Student: A tyrosine on one helix of the target, the catabolic L-serine/threonine dehydratase CHA1 of Saccharomyces cerevisiae, meets both a leucine and a tryptophan of this 87-residue minibinder. What does the rest of the site look like?

Target sequence: SIVYNKTPLLRQFFPGKASAQFFLKYECLQPSGSFKSRGIGNLIMKSAIRIQKDGKRSPQVFASSGGNAGFAAATACQRLSLPCTVVVPTATKKRMVDKIRNTGAQVIVSGAYWKEADTFLKTNVMNKIDSQVIEPIYVHPFDNPDIWEGHSSMIDEIVQDLKSQHISVNKVKGIVCSVGGGGLYNGIIQGLERYGLADRIPIVGVETNGCHVFNTSLKIGQPVQFKKITSIATSLGTAVISNQTFEYARKYNTRSVVIEDKDVIETCLKYTHQFNMVIEPACGAALHLGYNTKILENALGSKLAADDIVIIIACGGSSNTIKDLEEALDSMRKKDTPVIEVADNFIFPEKNIVNLKSA

Starting binder: SDPEVQKRIDEFRKRVEEVWKKAQELFDKGNTEEALEILFDLYIEIMKFWEETGDLRFLDIAFEVLERILKLEEEAREKALEEWEKR

The two are predicted to dock like this:
Amino acid sequence: SIVYNKTPLLRQFFPGKASAQFFLKYECLQPSGSFKSRGIGNLIMKSAIRIQKDGKRSPQVFASSGGNAGFAAATACQRLSLPCTVVVPTATKKRMVDKIRNTGAQVIVSGAYWKEADTFLKTNVMNKIDSQVIEPIYVHPFDNPDIWEGHSSMIDEIVQDLKSQHISVNKVKGIVCSVGGGGLYNGIIQGLERYGLADRIPIVGVETNGCHVFNTSLKIGQPVQFKKITSIATSLGTAVISNQTFEYARKYNTRSVVIEDKDVIETCLKYTHQFNMVIEPACGAALHLGYNTKILENALGSKLAADDIVIIIACGGSSNTIKDLEEALDSMRKKDTPVIEVADNFIFPEKNIVNLKSA
Amino acid sequence: SDPEVQKRIDEFRKRVEEVWKKAQELFDKGNTEEALEILFDLYIEIMKFWEETGDLRFLDIAFEVLERILKLEEEAREKALEEWEKR
Repeated sequence: SIVYNKTPLLRQFFPGKASAQFFLKYECLQPSGSFKSRGIGNLIMKSAIRIQKDGKRSPQVFASSGGNAGFAAATACQRLSLPCTVVVPTATKKRMVDKIRNTGAQVIVSGAYWKEADTFLKTNVMNKIDSQVIEPIYVHPFDNPDIWEGHSSMIDEIVQDLKSQHISVNKVKGIVCSVGGGGLYNGIIQGLERYGLADRIPIVGVETNGCHVFNTSLKIGQPVQFKKITSIATSLGTAVISNQTFEYARKYNTRSVVIEDKDVIETCLKYTHQFNMVIEPACGAALHLGYNTKILENALGSKLAADDIVIIIACGGSSNTIKDLEEALDSMRKKDTPVIEVADNFIFPEKNIVNLKSA
Repeated sequence: SDPEVQKRIDEFRKRVEEVWKKAQELFDKGNTEEALEILFDLYIEIMKFWEETGDLRFLDIAFEVLERILKLEEEAREKALEEWEKR
């Protein structure tokens, strides 16, 4: 595609005892450094075409994410020569603000967290454009069908790469992906559906403790909303999942795993040391299962044979440096707090609204 | 309307059809990446004239090219799926 790359599917050898064949889908090689290029690029292209067909106004793109979604929107717009404005929360790191600005996008800093930045974008930026000449394209970080469609293209590539490598898809015993708002997961499901594989290949959805909305929603049997997000994996740090994500997880053979922040950061640093690639905690959460196949086997409910294949989506991300990860790990080691019993952090939709506490 | 701008509009509309025909020939021969590249190069060239002039007719033409790019990408995926279903 003109807004995203075909990425490699390559054998990954993790140090230690071999138990299965791991293949990584290298979404870190996307133009924006993450899988977000696929879905957000697709949304922008399709929206621009619809705007041109419906009227005499030019498109402008608006996003409210200081992370991979905002950067993907800005990168796609740089590629397509479209105007882009990104509103980011006040806590957004300067490095990320600079990366978004360097694409040529306008960056506005407003709001303490995503929802406030999003509200400011809609009420103070988009609502005040000259609507006689400009038609806005709003980029949601994950909850849009055009985004899922774009993400699903990675499954087309995986199927083609398995065929070209003479690997039977029947050898694939699982796909591991991290889950934030569910956009990546939805795309993977839709791709698998296209090939008749969604009932056959289980997905292991990985989250970090403190932003494990998907896991909690599945345990309770209803979509939940967290009052507070406490995980360092900011790319997974949404208070809700897509309703579509919950529906797919109920329909298909999806498993849920929650990893502690410390373990994820150690995995990120280990992976960087061993393979010379910087990854962010969201990506590290999925890769952790490559280093810890017993966790993976427990989630799948079976032992993996030596010739079984597991695909891990290396979702990418560009929100942190090695220094950021080392500082976070060091900060965690210096906090000698009592073990806090995990409480469910959720808000039931519509009829069961409760105050949630972080675990 | 400005005769020089209208001349350039007419030239681009003709080029879109010429490049589209070439892109379809490349696509039919299996050269999908090259087909998309020549369409994208044309898209960007037209977008530069939109940015310079502010004339929406350039934007219209550019997005017609963008739509053809998406159609070729969809056809490539459909062909891959058809091959999969024959397995």

Tutor: That is target Tyr195. The binder's third helix runs to it from the target loop around Lys56, crossing target Ile49, Met45 and the N-terminus. Its second helix lies beside target Leu80. Structures and outcomes alike come from a computer model's assessment of the interface, with nothing measured in a lab. Each mutant is compared with the template, meaning the best design so far.

Student: What does Tyr43Val do? On helix 2, the tyrosine rests against target Leu80 and hydrogen-bonds to its backbone.

Tutor: Predicted affinity is far lower, so Tyr43 stays. The mutant cannot be placed on the target with confidence. Valine is short and has no hydroxyl, so it probably loses both the packing and the hydrogen bond.

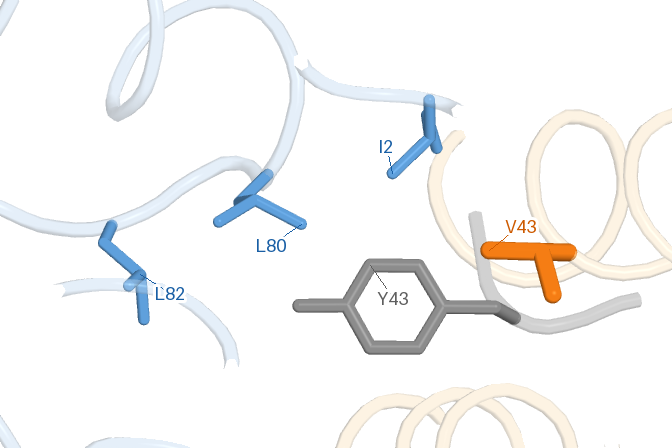
Tyr43Val with target Ile2, Leu80 and Leu82, showing the old side chain in gray, the new one in orange and target residues in blue. Only one of the repeated predictions is pictured each time, with dashes for its possible hydrogen bonds; the text follows the consensus of the predictions, so the two can differ.

Student: And Ile44Leu next door, where the isoleucine only grazes target Arg79 and Ser81?

Tutor: This mutant is predicted to bind more tightly and becomes the template. Leucine grazes the same residues, so the contacts don't explain the gain.

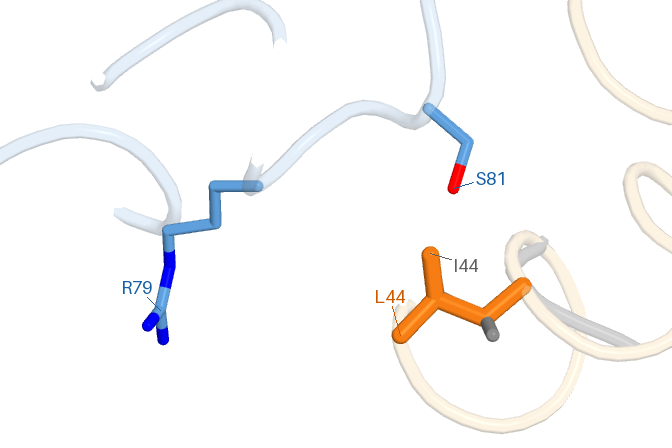
Ile44Leu beside target Arg79 and Ser81.

Student: How about Ile69Leu/Lys79Met on helix 3? Binder Ile69 leans on target Ile2, while Lys79 has no lasting contact.

Tutor: It is probably a poorer predicted binder, and the template stands. Leu69 still meets target Ile2, and Met79 makes no lasting contact either. Elsewhere the binder gains contacts around target Arg57, but its Glu73 loses a hydrogen bond to the Ile2 backbone, and its Met47 and Arg77 lose packing. Leucine's different branching may shift the helix, though neither substitution is tested alone.

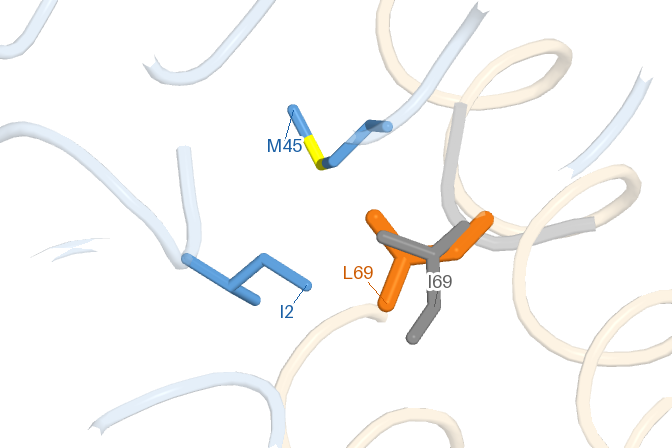
Ile69Leu with target Ile2 and Met45.

Student: What happens with Val19Leu/Asp60Arg? Val19, on helix 1, doesn't engage the target, and Asp60, on helix 3, just brushes target Gln52 and Gly55.

Tutor: Predicted affinity is slightly higher, and both substitutions enter the template. Arg60 hydrogen-bonds to the backbone of target Gly55, while Leu19 stays out of the interface. A long hydrogen-bond donor plausibly suits a loop's exposed carbonyl, but the pair shares the credit.

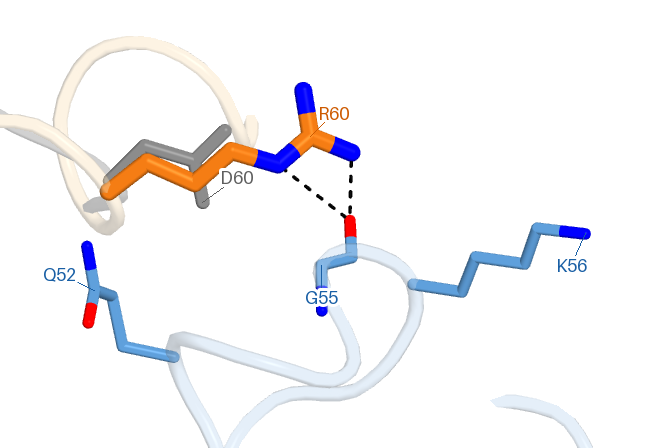
Asp60Arg near target Gln52, Gly55 and Lys56.

Student: Then Leu19Val/Glu33Tyr/Arg60Glu? Of those binder residues, only Arg60 holds the target, through Gly55.

Tutor: The mutant is predicted to bind more weakly and is set aside. Glu60 merely skims target Gln52, and neither Val19 nor Tyr33 finds a partner. Binder Leu70 and Arg77 also slip off target Lys46 and Arg194, respectively. Glutamate cannot donate arginine's hydrogen bond, which may contribute.

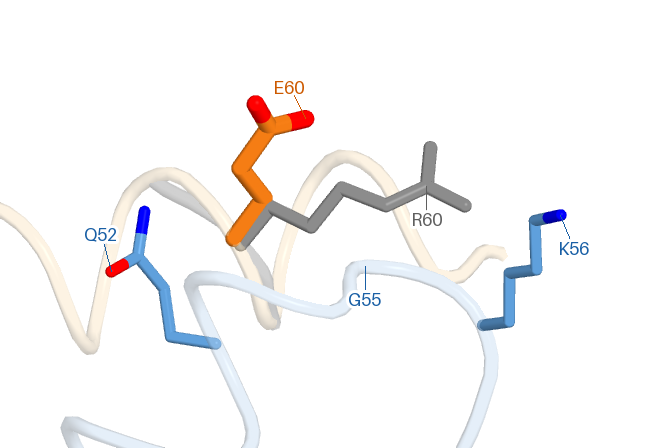
Arg60Glu with target Gln52, Gly55 and Lys56.

Student: What about Leu19Val/Leu56Met/Arg60Asp? That restores the starting residues at 19 and 60 and changes binder Leu56, which sits against target Lys56.

Tutor: Predicted affinity is about the same, so the template is kept. Met56 reaches target Arg57 as well as Lys56, and Asp60 hydrogen-bonds to target Gln52. These contacts may make up for the missing bond to Gly55.

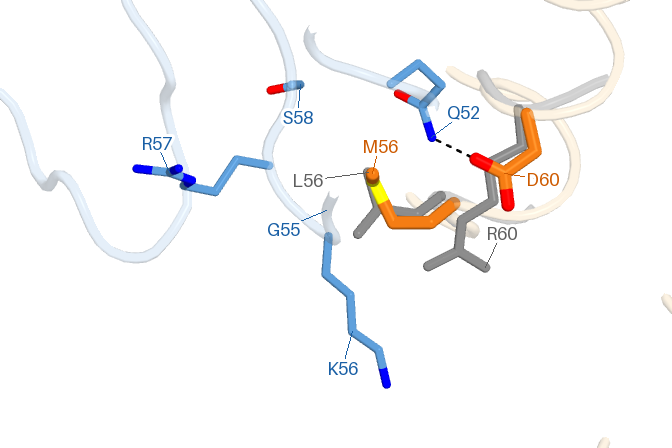
Leu56Met/Arg60Asp with target Gln52, Gly55, Lys56, Arg57 and Ser58.

Student: And Leu19Val/Glu33Arg/Arg60Glu? Again, the only target contact among the old residues is Arg60's bond to Gly55.

Tutor: That gives a poorer predicted binder, which is not carried forward. Glu60 lies against target Gln52 without a hydrogen bond, and Val19 and Arg33 have no stable partner. Far along the helix, binder Glu83 and Arg87 gain hydrogen bonds, but Trp84 loses target Val169 and its bond to the Tyr195 backbone. Glutamate may suit position 60 poorly because it forms neither arginine's bond nor aspartate's. However, both Glu60 mutants also replace binder Glu33, so the cause is unsettled.

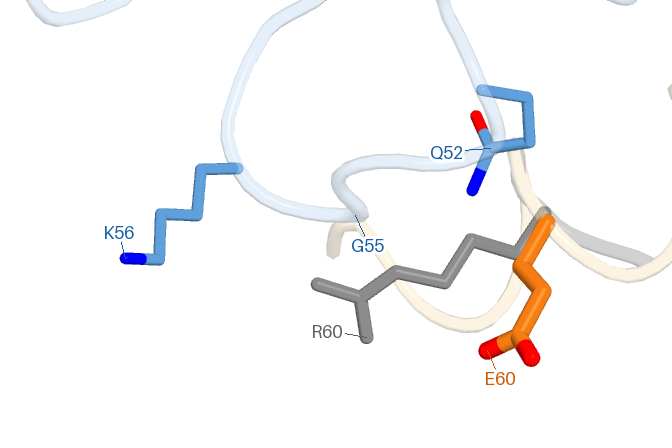
Arg60Glu alongside target Gln52, Gly55 and Lys56.

Student: How does Leu19Val/Arg60Asp/Arg77Gln fare? Besides the two reversions, it replaces binder Arg77, which touches target Asp156 and Arg194, close to the latter's positive charge.

Tutor: Predicted affinity is lower, leaving the template in place. Gln77 makes only glancing contact with target Tyr4, Ser153 and Asp156, and Asp60 hardly reaches target Gln52. The same reversions are tolerated alongside Leu56Met, so suspicion falls on glutamine. Losing arginine's packing may cost more than relieving the repulsion gains.

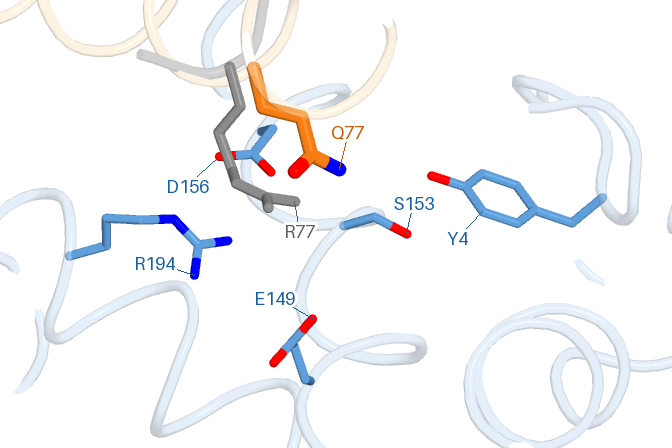
Arg77Gln among target Tyr4, Glu149, Ser153, Asp156 and Arg194.

Student: What of Leu19Val/Glu64Met/Ala80Val? Binder Leu19 and Glu64 have no persistent contacts, and Ala80 lightly touches target Gln160.

Tutor: It is predicted to bind slightly more tightly and becomes the template. Val80 nestles against target Gln160 and Tyr195, while Val19 and Met64 stay unengaged. Binder Arg77 also leaves target Arg194, hydrogen-bonding to Tyr4 and touching Ser153. Valine plausibly fills space that alanine leaves open, although no mutant isolates it.

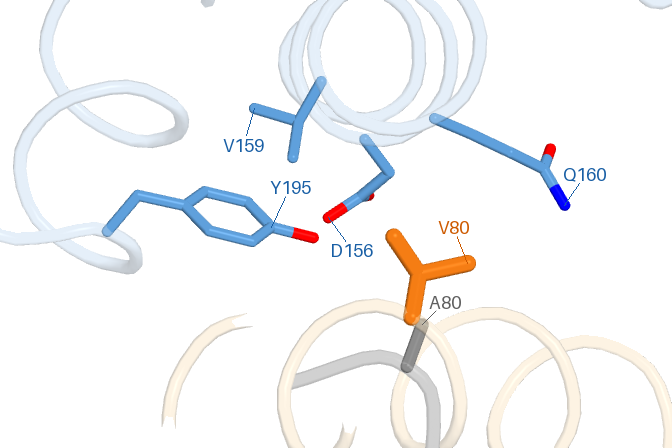
Ala80Val with target Asp156, Val159, Gln160 and Tyr195.

Student: And Met64Glu/Leu70Met? Binder Met64 has no partner, while Leu70 lies across target Met45, Lys46 and Ile49.

Tutor: Predicted binding hardly changes, and the template stays. Met70 covers the same residues, and Glu64 makes a backbone-mediated hydrogen bond with target Gln52, while binder Arg77 loses target Tyr4 and Ser153. Methionine seems an adequate nonpolar stand-in for leucine.

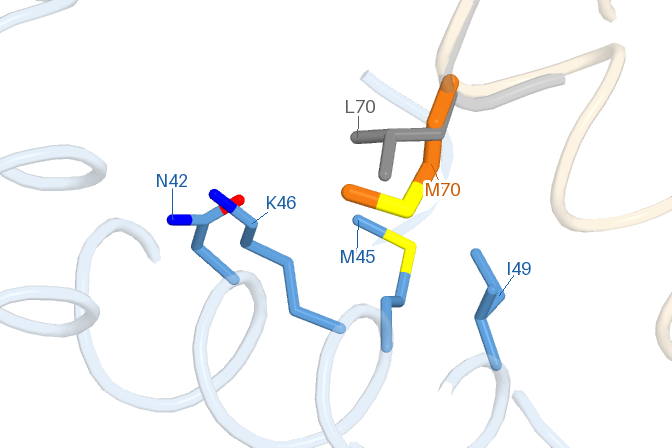
Leu70Met with target Asn42, Met45, Lys46 and Ile49.

Student: Met64Glu/Leu70Phe puts a ring where that leucine meets target Met45, Lys46 and Ile49. What follows?

Tutor: Predicted affinity is again level with the template, which is retained. Phe70 keeps those contacts, and Glu64 has no steady one. This helical surface apparently accepts several hydrophobic shapes without rewarding extra bulk.

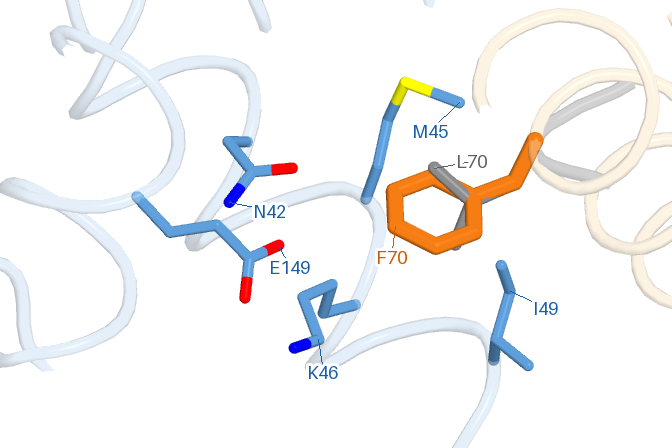
Leu70Phe with target Asn42, Met45, Lys46, Ile49 and Glu149.

Student: What about Leu59Asp/Ile69Tyr/Glu73Val? Binder Leu59 touches target Ser58, Ile69 touches target Ile2, and Glu73 hydrogen-bonds to target Ser1 and the Ile2 backbone.

Tutor: This is a far poorer predicted binder, and it is dropped. Asp59 hydrogen-bonds to target Gln52, Tyr69 moves onto Met45, and Val73 only brushes Tyr4. Binder Trp50, Leu56 and Phe63 lose contacts along the target stretch from Lys56 to Pro59, while helix 2 gains some near the target's N-terminus. That suggests a shifted binder. Valine cannot make glutamate's hydrogen bonds, aspartate puts charge at a packing position, and tyrosine may be too large, but their shares cannot be separated.

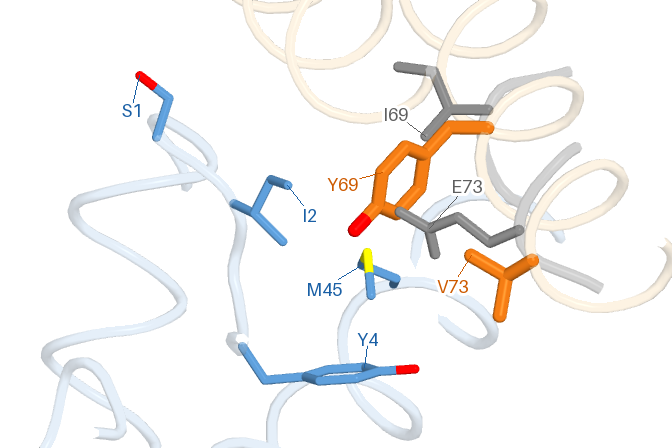
Ile69Tyr/Glu73Val with target Ser1, Ile2, Tyr4 and Met45.

Student: How does Met64Glu/Arg77Tyr compare? Binder Met64 is unengaged, and Arg77 hydrogen-bonds to target Tyr4 while resting on Ser153 and Asp156.

Tutor: Predicted affinity is much the same, so the template holds. Tyr77 keeps those interactions and adds packing and a hydrogen bond with target Glu157, while Glu64 grazes Gln52. Contacts elsewhere shift both ways, with binder Leu70, Leu81 and Trp84 each losing some packing. Considering the glutamine mutant too, position 77 seems to need size and hydrogen bonding more than positive charge.

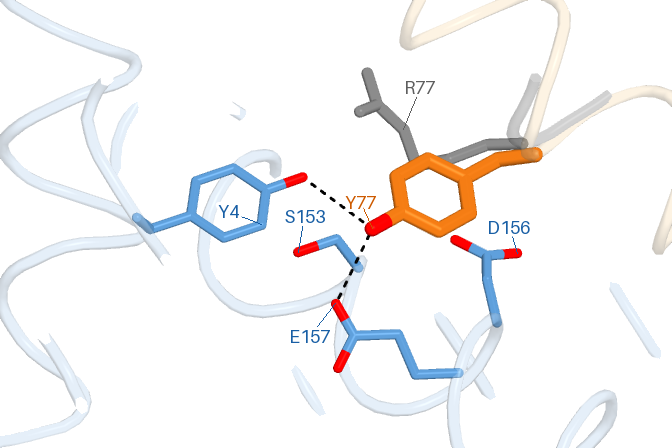
Arg77Tyr with target Tyr4, Ser153, Asp156 and Glu157.

Student: And Asp41Glu/Met64Glu, where neither old residue has a stable contact with the target?

Tutor: There is no appreciable change in predicted affinity, and the template remains. Glu41 stays off the target, and Glu64 only skims target Gln52. Both positions probably lie too far toward the margin to matter much.

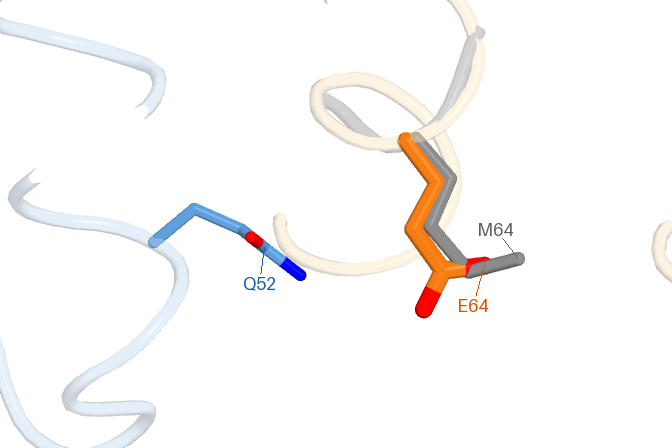
Met64Glu near target Gln52.

Student: Which design comes out best overall?

Tutor: The one carrying Ile44Leu/Asp60Arg/Glu64Met/Ala80Val, with position 19 back to valine. It is predicted to bind far more tightly than the starting binder, and its interface is modelled with confidence.

Final binder: SDPEVQKRIDEFRKRVEEVWKKAQELFDKGNTEEALEILFDLYLEIMKFWEETGDLRFLRIAFMVLERILKLEEEAREKVLEEWEKR

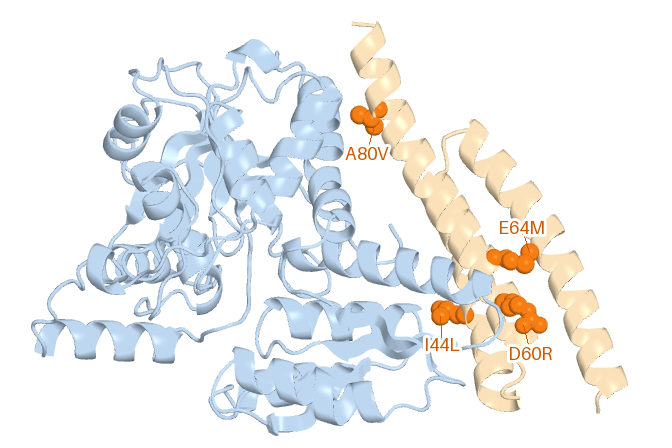
The final complex, with the target in pale blue, the binder in pale orange and the side chains that differ from the start as orange spheres.

Student: So what does this target want from a binder?

Tutor: The predictions favor a long helix with a mostly hydrophobic face. Binder Phe63, Leu66 and Leu70 cover the target helix from Met45 to Gln52, Ile69 meets target Ile2, and Val80, Leu81 and Trp84 gather around target Tyr195. Several of these are never varied, so their roles rest on modelled contacts alone. Position 70 accepts leucine, methionine or phenylalanine. On helix 2, the predictions strongly favor tyrosine over valine at 43, against target Leu80, and prefer leucine at 44 for reasons the contacts don't reveal.

They also favor polar side chains that reach a partner: Glu73 at the target's N-terminus, arginine or tyrosine at 77 by target Tyr4, and, more tentatively, arginine at 60 by target Gly55. Binder Glu67, Glu74 and Glu83 form salt bridges with target Lys53, Lys46 and Lys163, respectively. Above all, the predictions argue against Tyr43Val and the combination Leu59Asp/Ile69Tyr/Glu73Val. Glutamate at 60, glutamine at 77 and possibly leucine at 69 also look unfavorable, though each appears only alongside other substitutions.